An aspartate sits on a helix of YhbS, a predicted N-acetyltransferase from Litoreibacter, between a pair of basic residues and a stretch of proline and alanines. This was the site for an 85-residue minibinder. All structures and effects on binding described here came from computational prediction, and none was tested at the bench.

Target sequence (possibly one domain): MSAVFKAAPDYDPSALLTLIRLAFEEQKGRIDPPSSMNKLRPPDIAAHLAQEMVFVVEQEGAPVACLFGTRKPGALYVSKLSVRPDHRGGGLARALLNAAEGEARVQGLQHLELISRRELTDNHALFRHLGFEKFAEGSHPGYDTVTEFHFRKML

Starting binder: DDEEDEEIVREILEEFEPDDEDDEDLYKRLYNVAVYLVLKRQPRISAEVLRRAKAEFLRRVRRVPPEDLEGRARLALRTIREAAR

Predicted starting complex, target first:
Amino acid sequence: MSAVFKAAPDYDPSALLTLIRLAFEEQKGRIDPPSSMNKLRPPDIAAHLAQEMVFVVEQEGAPVACLFGTRKPGALYVSKLSVRPDHRGGGLARALLNAAEGEARVQGLQHLELISRRELTDNHALFRHLGFEKFAEGSHPGYDTVTEFHFRKML
Amino acid sequence: DDEEDEEIVREILEEFEPDDEDDEDLYKRLYNVAVYLVLKRQPRISAEVLRRAKAEFLRRVRRVPPEDLEGRARLALRTIREAAR
């Protein structure tokens, strides 16, 4: 298993899509509204790789975990945290988030940010353990109730 | 050249799947397809150029009707070309 690395702009977008879809299956039926991750296409990932950041862990030449990063004013926004189901519990999510933190510090950014669905309480516990704090809430179109929590980690 | 640009526009329209209901998601995905196809031909275009092009596309795309997918594809390609100069 590799150390966490930042993917080159020409990294295989289809391999990342396969990983994301596999990892995403765990959330199926646990969140409302359902995720729009089924709309993600290889060109979307390719464009992200060319313009922003993807942190990756590989095993046997294939991605087993990833985290997307988007630079915002003063912050690194992280999303699409994905770990293959058979690789969970080994600290890969922590390693990816630590790598993103390291990159944000190198770039002089003030904090990390992420959004997590309200229902994913195990993920919230992980983020709090890593020093993230909830700072806002949001709702999807058509919902009058909170559907997602906004977390940040001050650097 | 003009012939390469026409080919790219055609490929954007063939690759793009306009199945989103939200117009904002639709034109952002169209831009991603344009980036993908241009990078196949010009893999050394920098991230900064592509981010500048995206900002210009997003500013101008609302002046092109959503049903004019070809016009939006041409705008996406034009903004990338302009930013790369």
């Amino acid at each position: 298993m590799s150390a966490v690395f930042k993917a080159a702009p020409d990294y295989d977008p289809s391999a990342l899509l396969t990983l994301i879809r596999l990892a995403f299956e765990e959330q199926k039926g646990r969140i409302d509204p359902p995720s729009s991750m089924n709309k993600l296409r290889p060109p979307d990932i390719a464009a992200h790789l060319a313009q922003e950041m993807v942190f990756v862990v590989e095993q046997e030449g294939a991605p087993v975990a990833c985290l997307f990063g988007t630079r915002k004013p003063g912050a690194l926004y992280v999303s699409k945290l994905s770990v293959r189901p058979d690789h969970r519990g080994g600290g890969l999510a922590r390693a990816l988030l630590n790598a993103a933190e390291g990159e944000a510090r190198v770039q002089g950014l003030q904090h990390l940010e992420l959004i997590s669905r309200r229902e994913l309480t195990d993920n919230h516990a992980l983020f709090r353990h890593l020093g993230f704090e909830k700072f806002a809430e949001g709702s999807h179109p058509g919902y009058d109730t909170v559907t997602e929590f906004h977390f940040r980690k001050m650097l | 050249d003009d012939e390469e640009d026409e080919e790219i526009v055609r490929e954007i329209l063939e690759e793009f799947e306009p199945d989103d209901e939200d117009d904002e998601d639709l034109y952002k995905r169209l831009y991603n397809v344009a980036v993908y196809l241009v990078l196949k031909r010009q893999p050394r275009i920098s991230a900064e150029v592509l981010r500048r092009a995206k900002a210009e596309f997003l500013r101008r795309v609302r002046r092109v009707p959503p049903e004019d997918l070809e016009g939006r594809a041409r705008l996406a390609l034009r903004t990338i070309r302009e930013a790369a100069r």

In the starting model, the binder's second helix set R29 and N32 against target D44, while V33, V35 and Y36 covered target P43, A46 and A47. From the third helix, binder A47, L50 and R51 gathered around target Q51. Each design was compared with the parent, the best sequence so far.

## Design 1

Scored E17->Q + D19->V + L50->I. Verdict: a large predicted loss. The two loop replacements removed negative charges and only grazed target R41 and K39. Binder L50 had covered target A50 and Q51, but isoleucine, which branches nearer the backbone, kept only Q51. Either the charge or the packing could have mattered.

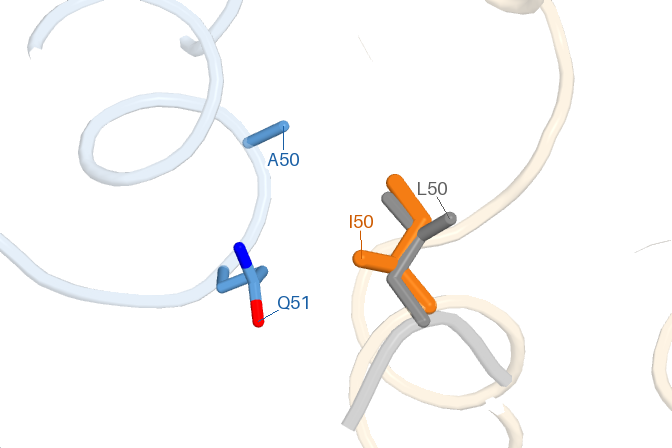
Binder L50->I beside target A50 and Q51, with the old side chain gray, the new one orange and target residues blue. Dashes in these pictures mark polar contacts in a single prediction; the description keeps to bonds found in a majority of the models.

## Design 2

The V33->P + R51->P variant's predicted grip on the target was far looser than before. Binder V33 had rested on target P43, and binder R51 had hydrogen-bonded to the backbone of target Q51. No reliable binding arrangement emerged. Proline lacks the amide hydrogen a helix needs, so both helices may have been distorted.

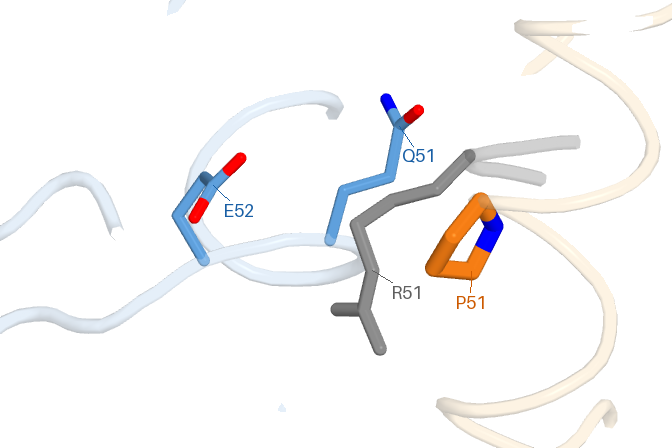
Binder R51->P with target Q51 and E52.

## Design 3

Following R29->H + V33->Q, the modelled complex was more stable. Binder R29 had formed a salt bridge with target D44 but lay near the like charge of target R41. Histidine hydrogen-bonded to D44 and made a backbone hydrogen bond with R41. Binder Q33 stayed on target P43 and also bonded to R41. Elsewhere, binder F16 met target R41, and binder D23 paired with target K39. Less repulsion and extra hydrogen bonds may both have helped. This design became the parent.

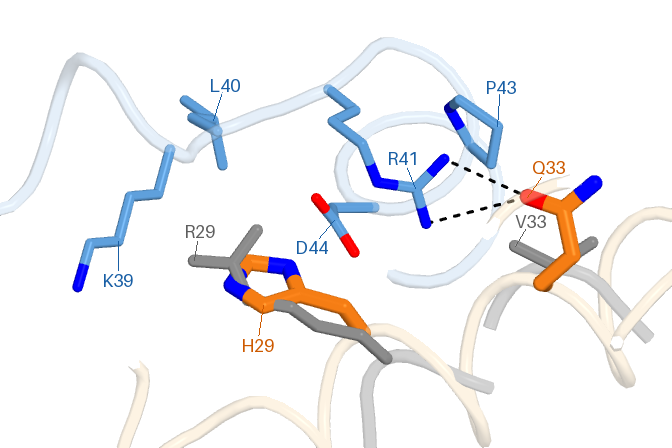
Binder R29->H + V33->Q among target K39, L40, R41, P43 and D44.

## Design 4

Scored H29->K + L50->R + R51->Q. Verdict: a large predicted loss. The parent's H29 had bonded to target D44, while its L50 and R51 held the region around target Q51. With both ends of the interface altered, the binder could not be placed dependably, and no single replacement could be blamed.

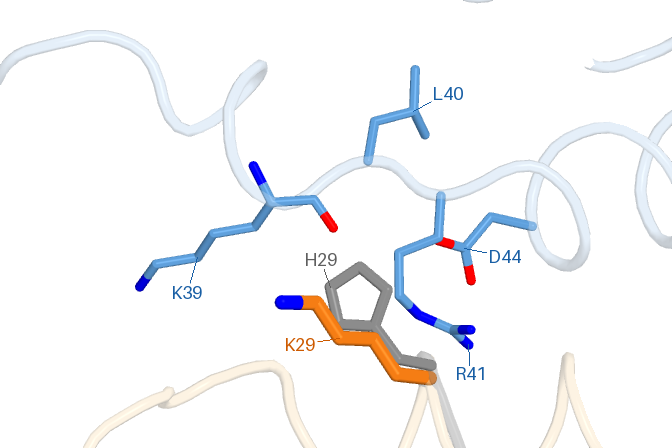
Binder H29->K laid onto the parent's pose, with target K39, L40, R41 and D44.

## Design 5

The H29->R + Q33->T + T79->I variant's computed grip was much looser than the parent's. Binder R29 only brushed target D44, and T33 scarcely reached target P43. The hydrogen bonds from both positions disappeared, as did binder F16's contact with target R41, which probably explained the decline. Binder position 79 made no lasting contact either way.

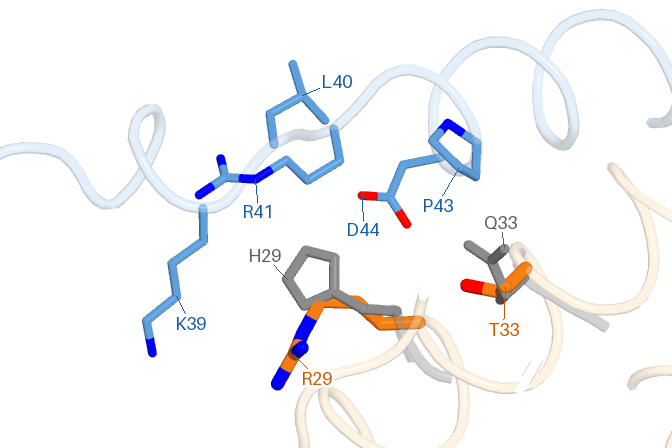
Binder H29->R + Q33->T near target K39, L40, R41, P43 and D44.

## Design 6

Following L50->R + K54->H, the predicted complex was far less stable. Its geometry was too uncertain to read. Binder K54 had only skimmed target Q51, making L50 the likelier cause: a long, charged arginine would be a poor cover for the methyl group of target A50.

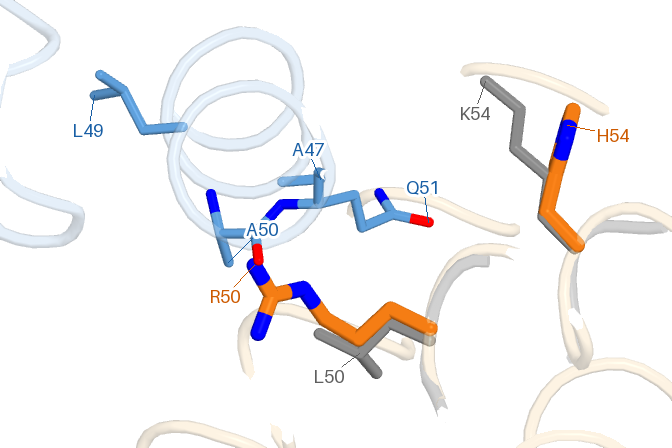
Binder L50->R + K54->H laid onto the parent's pose, with target A47, L49, A50 and Q51.

## Design 7

Scored Y31->M + Q33->V + L39->F. Verdict: a predicted gain. Binder L39 had hardly reached target A50, whereas the larger phenylalanine ring lay against both A50 and target P9. Binder V35 and L50 gained packing and a backbone hydrogen bond, respectively, with target Q51.

Binder V33 kept target P43 but gave up the bond to R41, and M31 lost tyrosine's faint touch on target Q51. The contacts from binder F16 and D23 also went. Better nonpolar packing seemed to outweigh these losses, and all three replacements passed into the new parent.

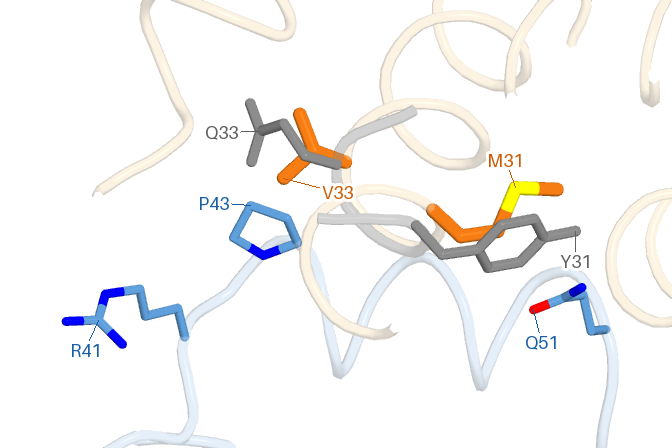
Binder Q33->V + Y31->M with target R41, P43 and Q51.

## Design 8

The E17->D + L50->I variant's modelled grip was far looser than before. In this parent, binder E17 formed a salt bridge with target R41. The shorter aspartate might not have reached it, and isoleucine might have fitted target A50 less well. Without a trustworthy pose, neither idea could be checked.

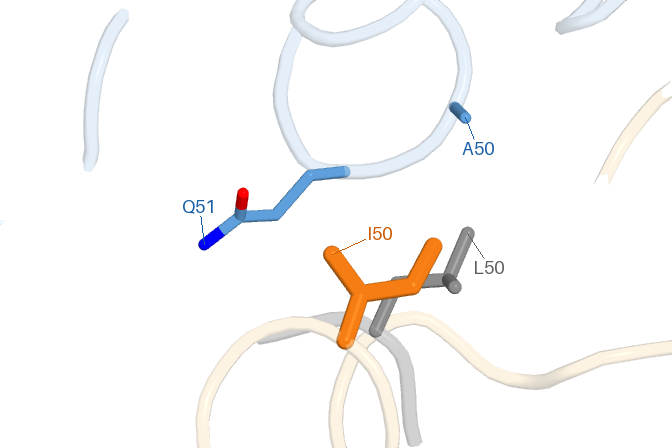
Binder L50->I next to target A50 and Q51.

## Design 9

Following V33->T + L50->Y, the computed complex was much less stable. The binder found no convincing position. Threonine brought a hydroxyl where valine had met the nonpolar ring of target P43, and tyrosine may have been too bulky for leucine's place against target A50 and Q51.

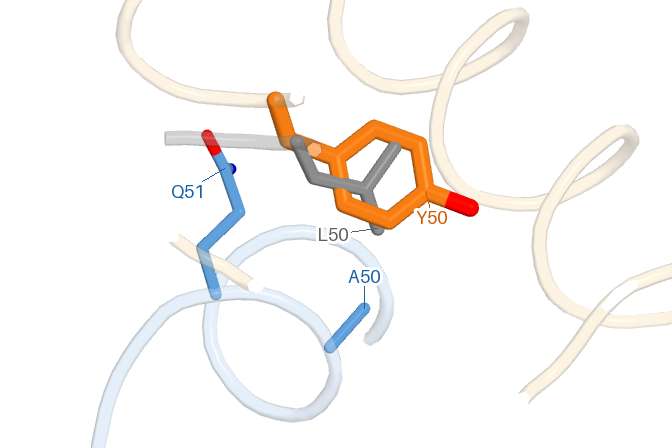
Binder L50->Y with target A50 and Q51.

## Design 10

Scored D20->Q + V35->L + R51->K. Verdict: a large predicted loss. Binder Q20 newly touched target K39. Binder K51 kept the bond to target Q51's backbone and traded arginine's closeness to target R71 for a salt bridge with E52. However, binder L35 held only target A47, losing Q51, and binder L50 lost its backbone hydrogen bond. The fit around target Q51 may have mattered more than the new charge pair.

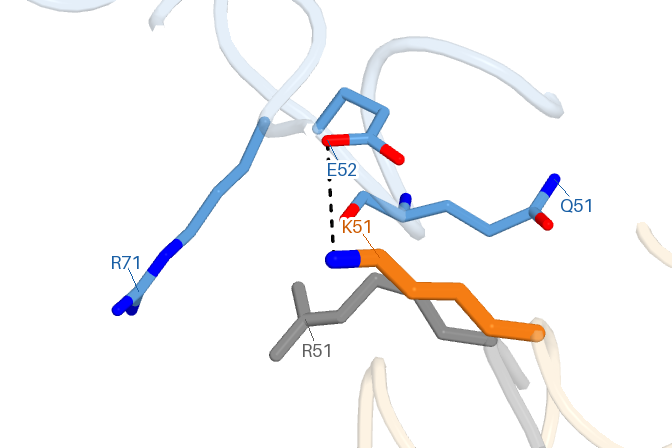
Binder R51->K among target Q51, E52 and R71.

## Design 11

The E17->D + F39->Q variant's predicted grip was much looser than before. No dependable arrangement was found. A polar amide had replaced the ring spanning target P9 and A50, and the binder's acidic partner for target R41 was shorter. Either could have been costly.

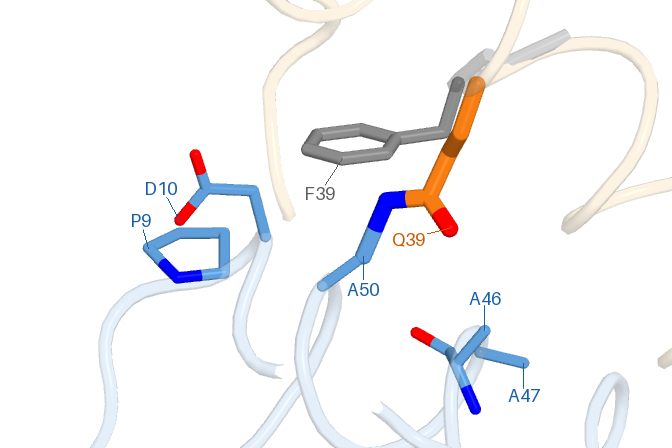
Binder F39->Q with target P9, D10, A46, A47 and A50.

## Design 12

Following Y36->L, the modelled complex was far less stable. Leucine touched target P43 and A46 just as tyrosine had, so the contacts did not explain the result. A broad aromatic face may cover proline better than a branched side chain does.

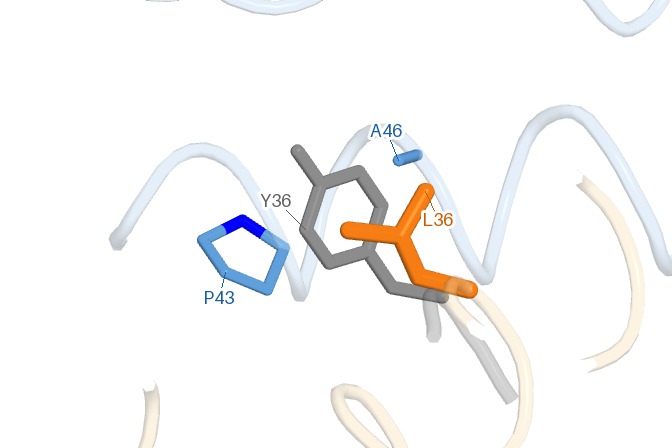
Binder Y36->L against target P43 and A46.

## Design 13

Scored F39->Y + L50->F. Verdict: a large predicted loss. Both binder positions had packed against target A50, and both grew. The added hydroxyl or the new ring may have crowded that shared surface, though the pose was too uncertain to tell.

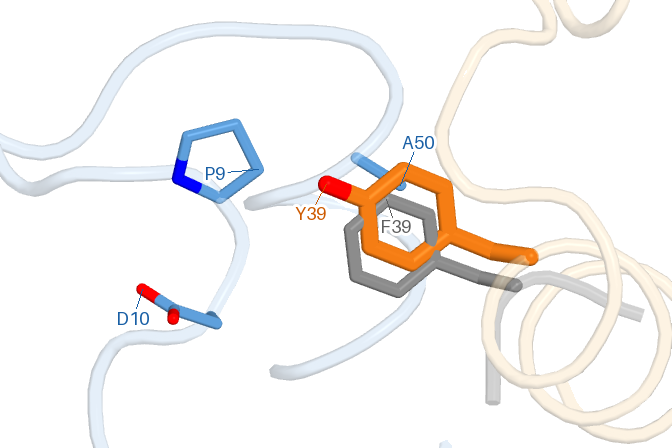
Binder F39->Y near target P9, D10 and A50.

## Design 14

The F39->L variant's computed grip was far looser than the parent's. Leucine lost target P9 and only grazed A50. Binder V35's packing on target Q51 and binder L50's backbone hydrogen bond vanished too. This lone reversal tied those Design 7 contacts to phenylalanine, suggesting that the ring also helped seat its neighbours.

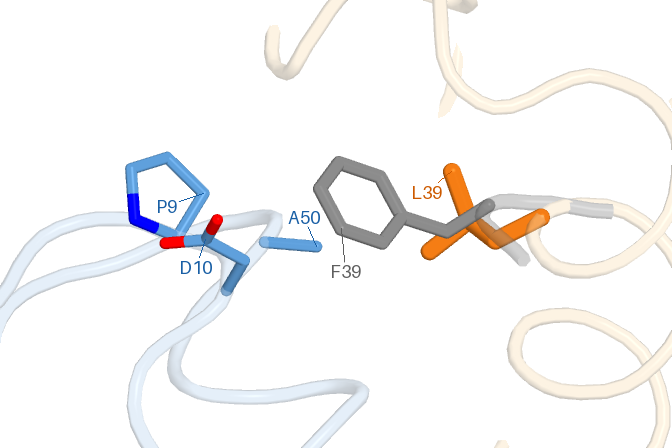
Binder F39->L with target P9, D10 and A50.

## Design 15

Following Y36->L + L50->F + K54->A, the predicted complex was much less stable. No credible pose remained. Y36->L had already been costly alone, so little could be learned about enlarging binder L50 or trimming K54 beside target Q51.

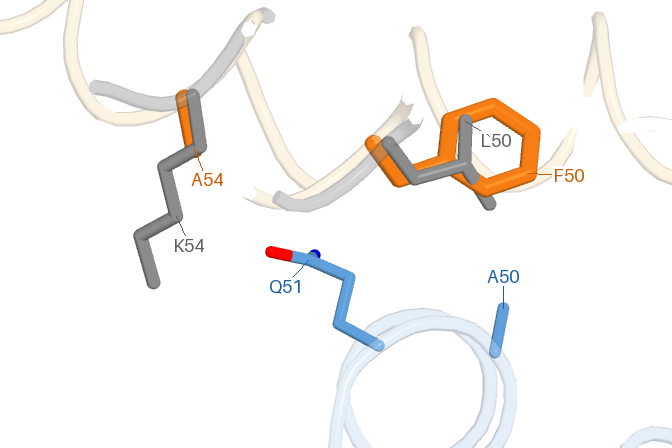
Binder L50->F + K54->A beside target A50 and Q51.

## Design 16

Scored H29->K. Verdict: a predicted gain. In this parent, histidine offered only a hydrogen bond to target D44. Lysine's flexible, charged side chain made a salt bridge there and a hydrogen bond to the backbone of target K39. Arginine had made both in the starting model, but close to target R41's positive charge. The replacement was kept, and its effect alone suggested that the loss in Design 4 arose from the accompanying changes.

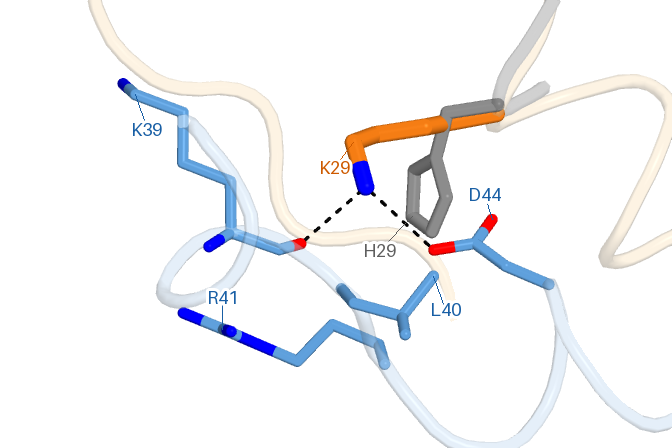
Binder H29->K among target K39, L40, R41 and D44.

## What the target wanted

Design 16 was the best overall, predicted to bind far better than the start, with a confidently modelled interface. Its net replacements were R29->K + Y31->M + L39->F.

Final binder: DDEEDEEIVREILEEFEPDDEDDEDLYKKLMNVAVYLVFKRQPRISAEVLRRAKAEFLRRVRRVPPEDLEGRARLALRTIREAAR

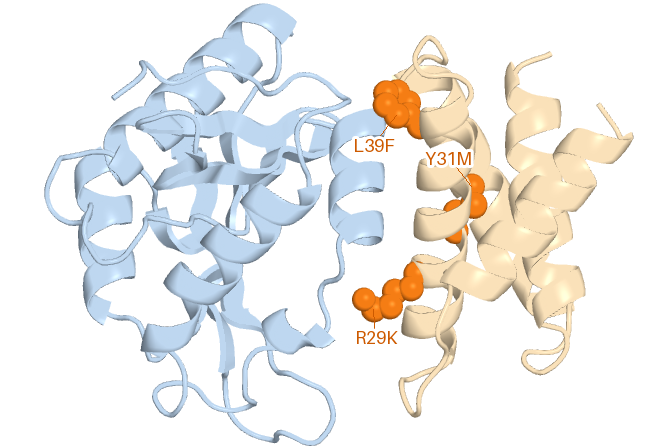
The final complex, with the target pale blue, the binder pale orange and side chains that differ from the start as orange spheres.

The predictions favored lysine at binder position 29 and aromatic rings at 36 and 39, each supported by a single replacement. K29 paired with target D44, Y36 covered target P43 and A46, and F39 spanned target P9, D10 and A50.

Around them, binder N32 hydrogen-bonded to target D44, V33 rested on target P43, and compact V35 fitted target A47 and Q51. Binder A47, L50 and R51 enclosed target Q51. At the edge, binder E15 touched target P43, and binder E21 paired with target K39. Binder M31 had no demonstrated role.

The predictions disfavored swapping either ring for leucine. They also went against helical prolines, threonine at binder position 33 and every substitute tried for binder L50, although these were only tested alongside other replacements.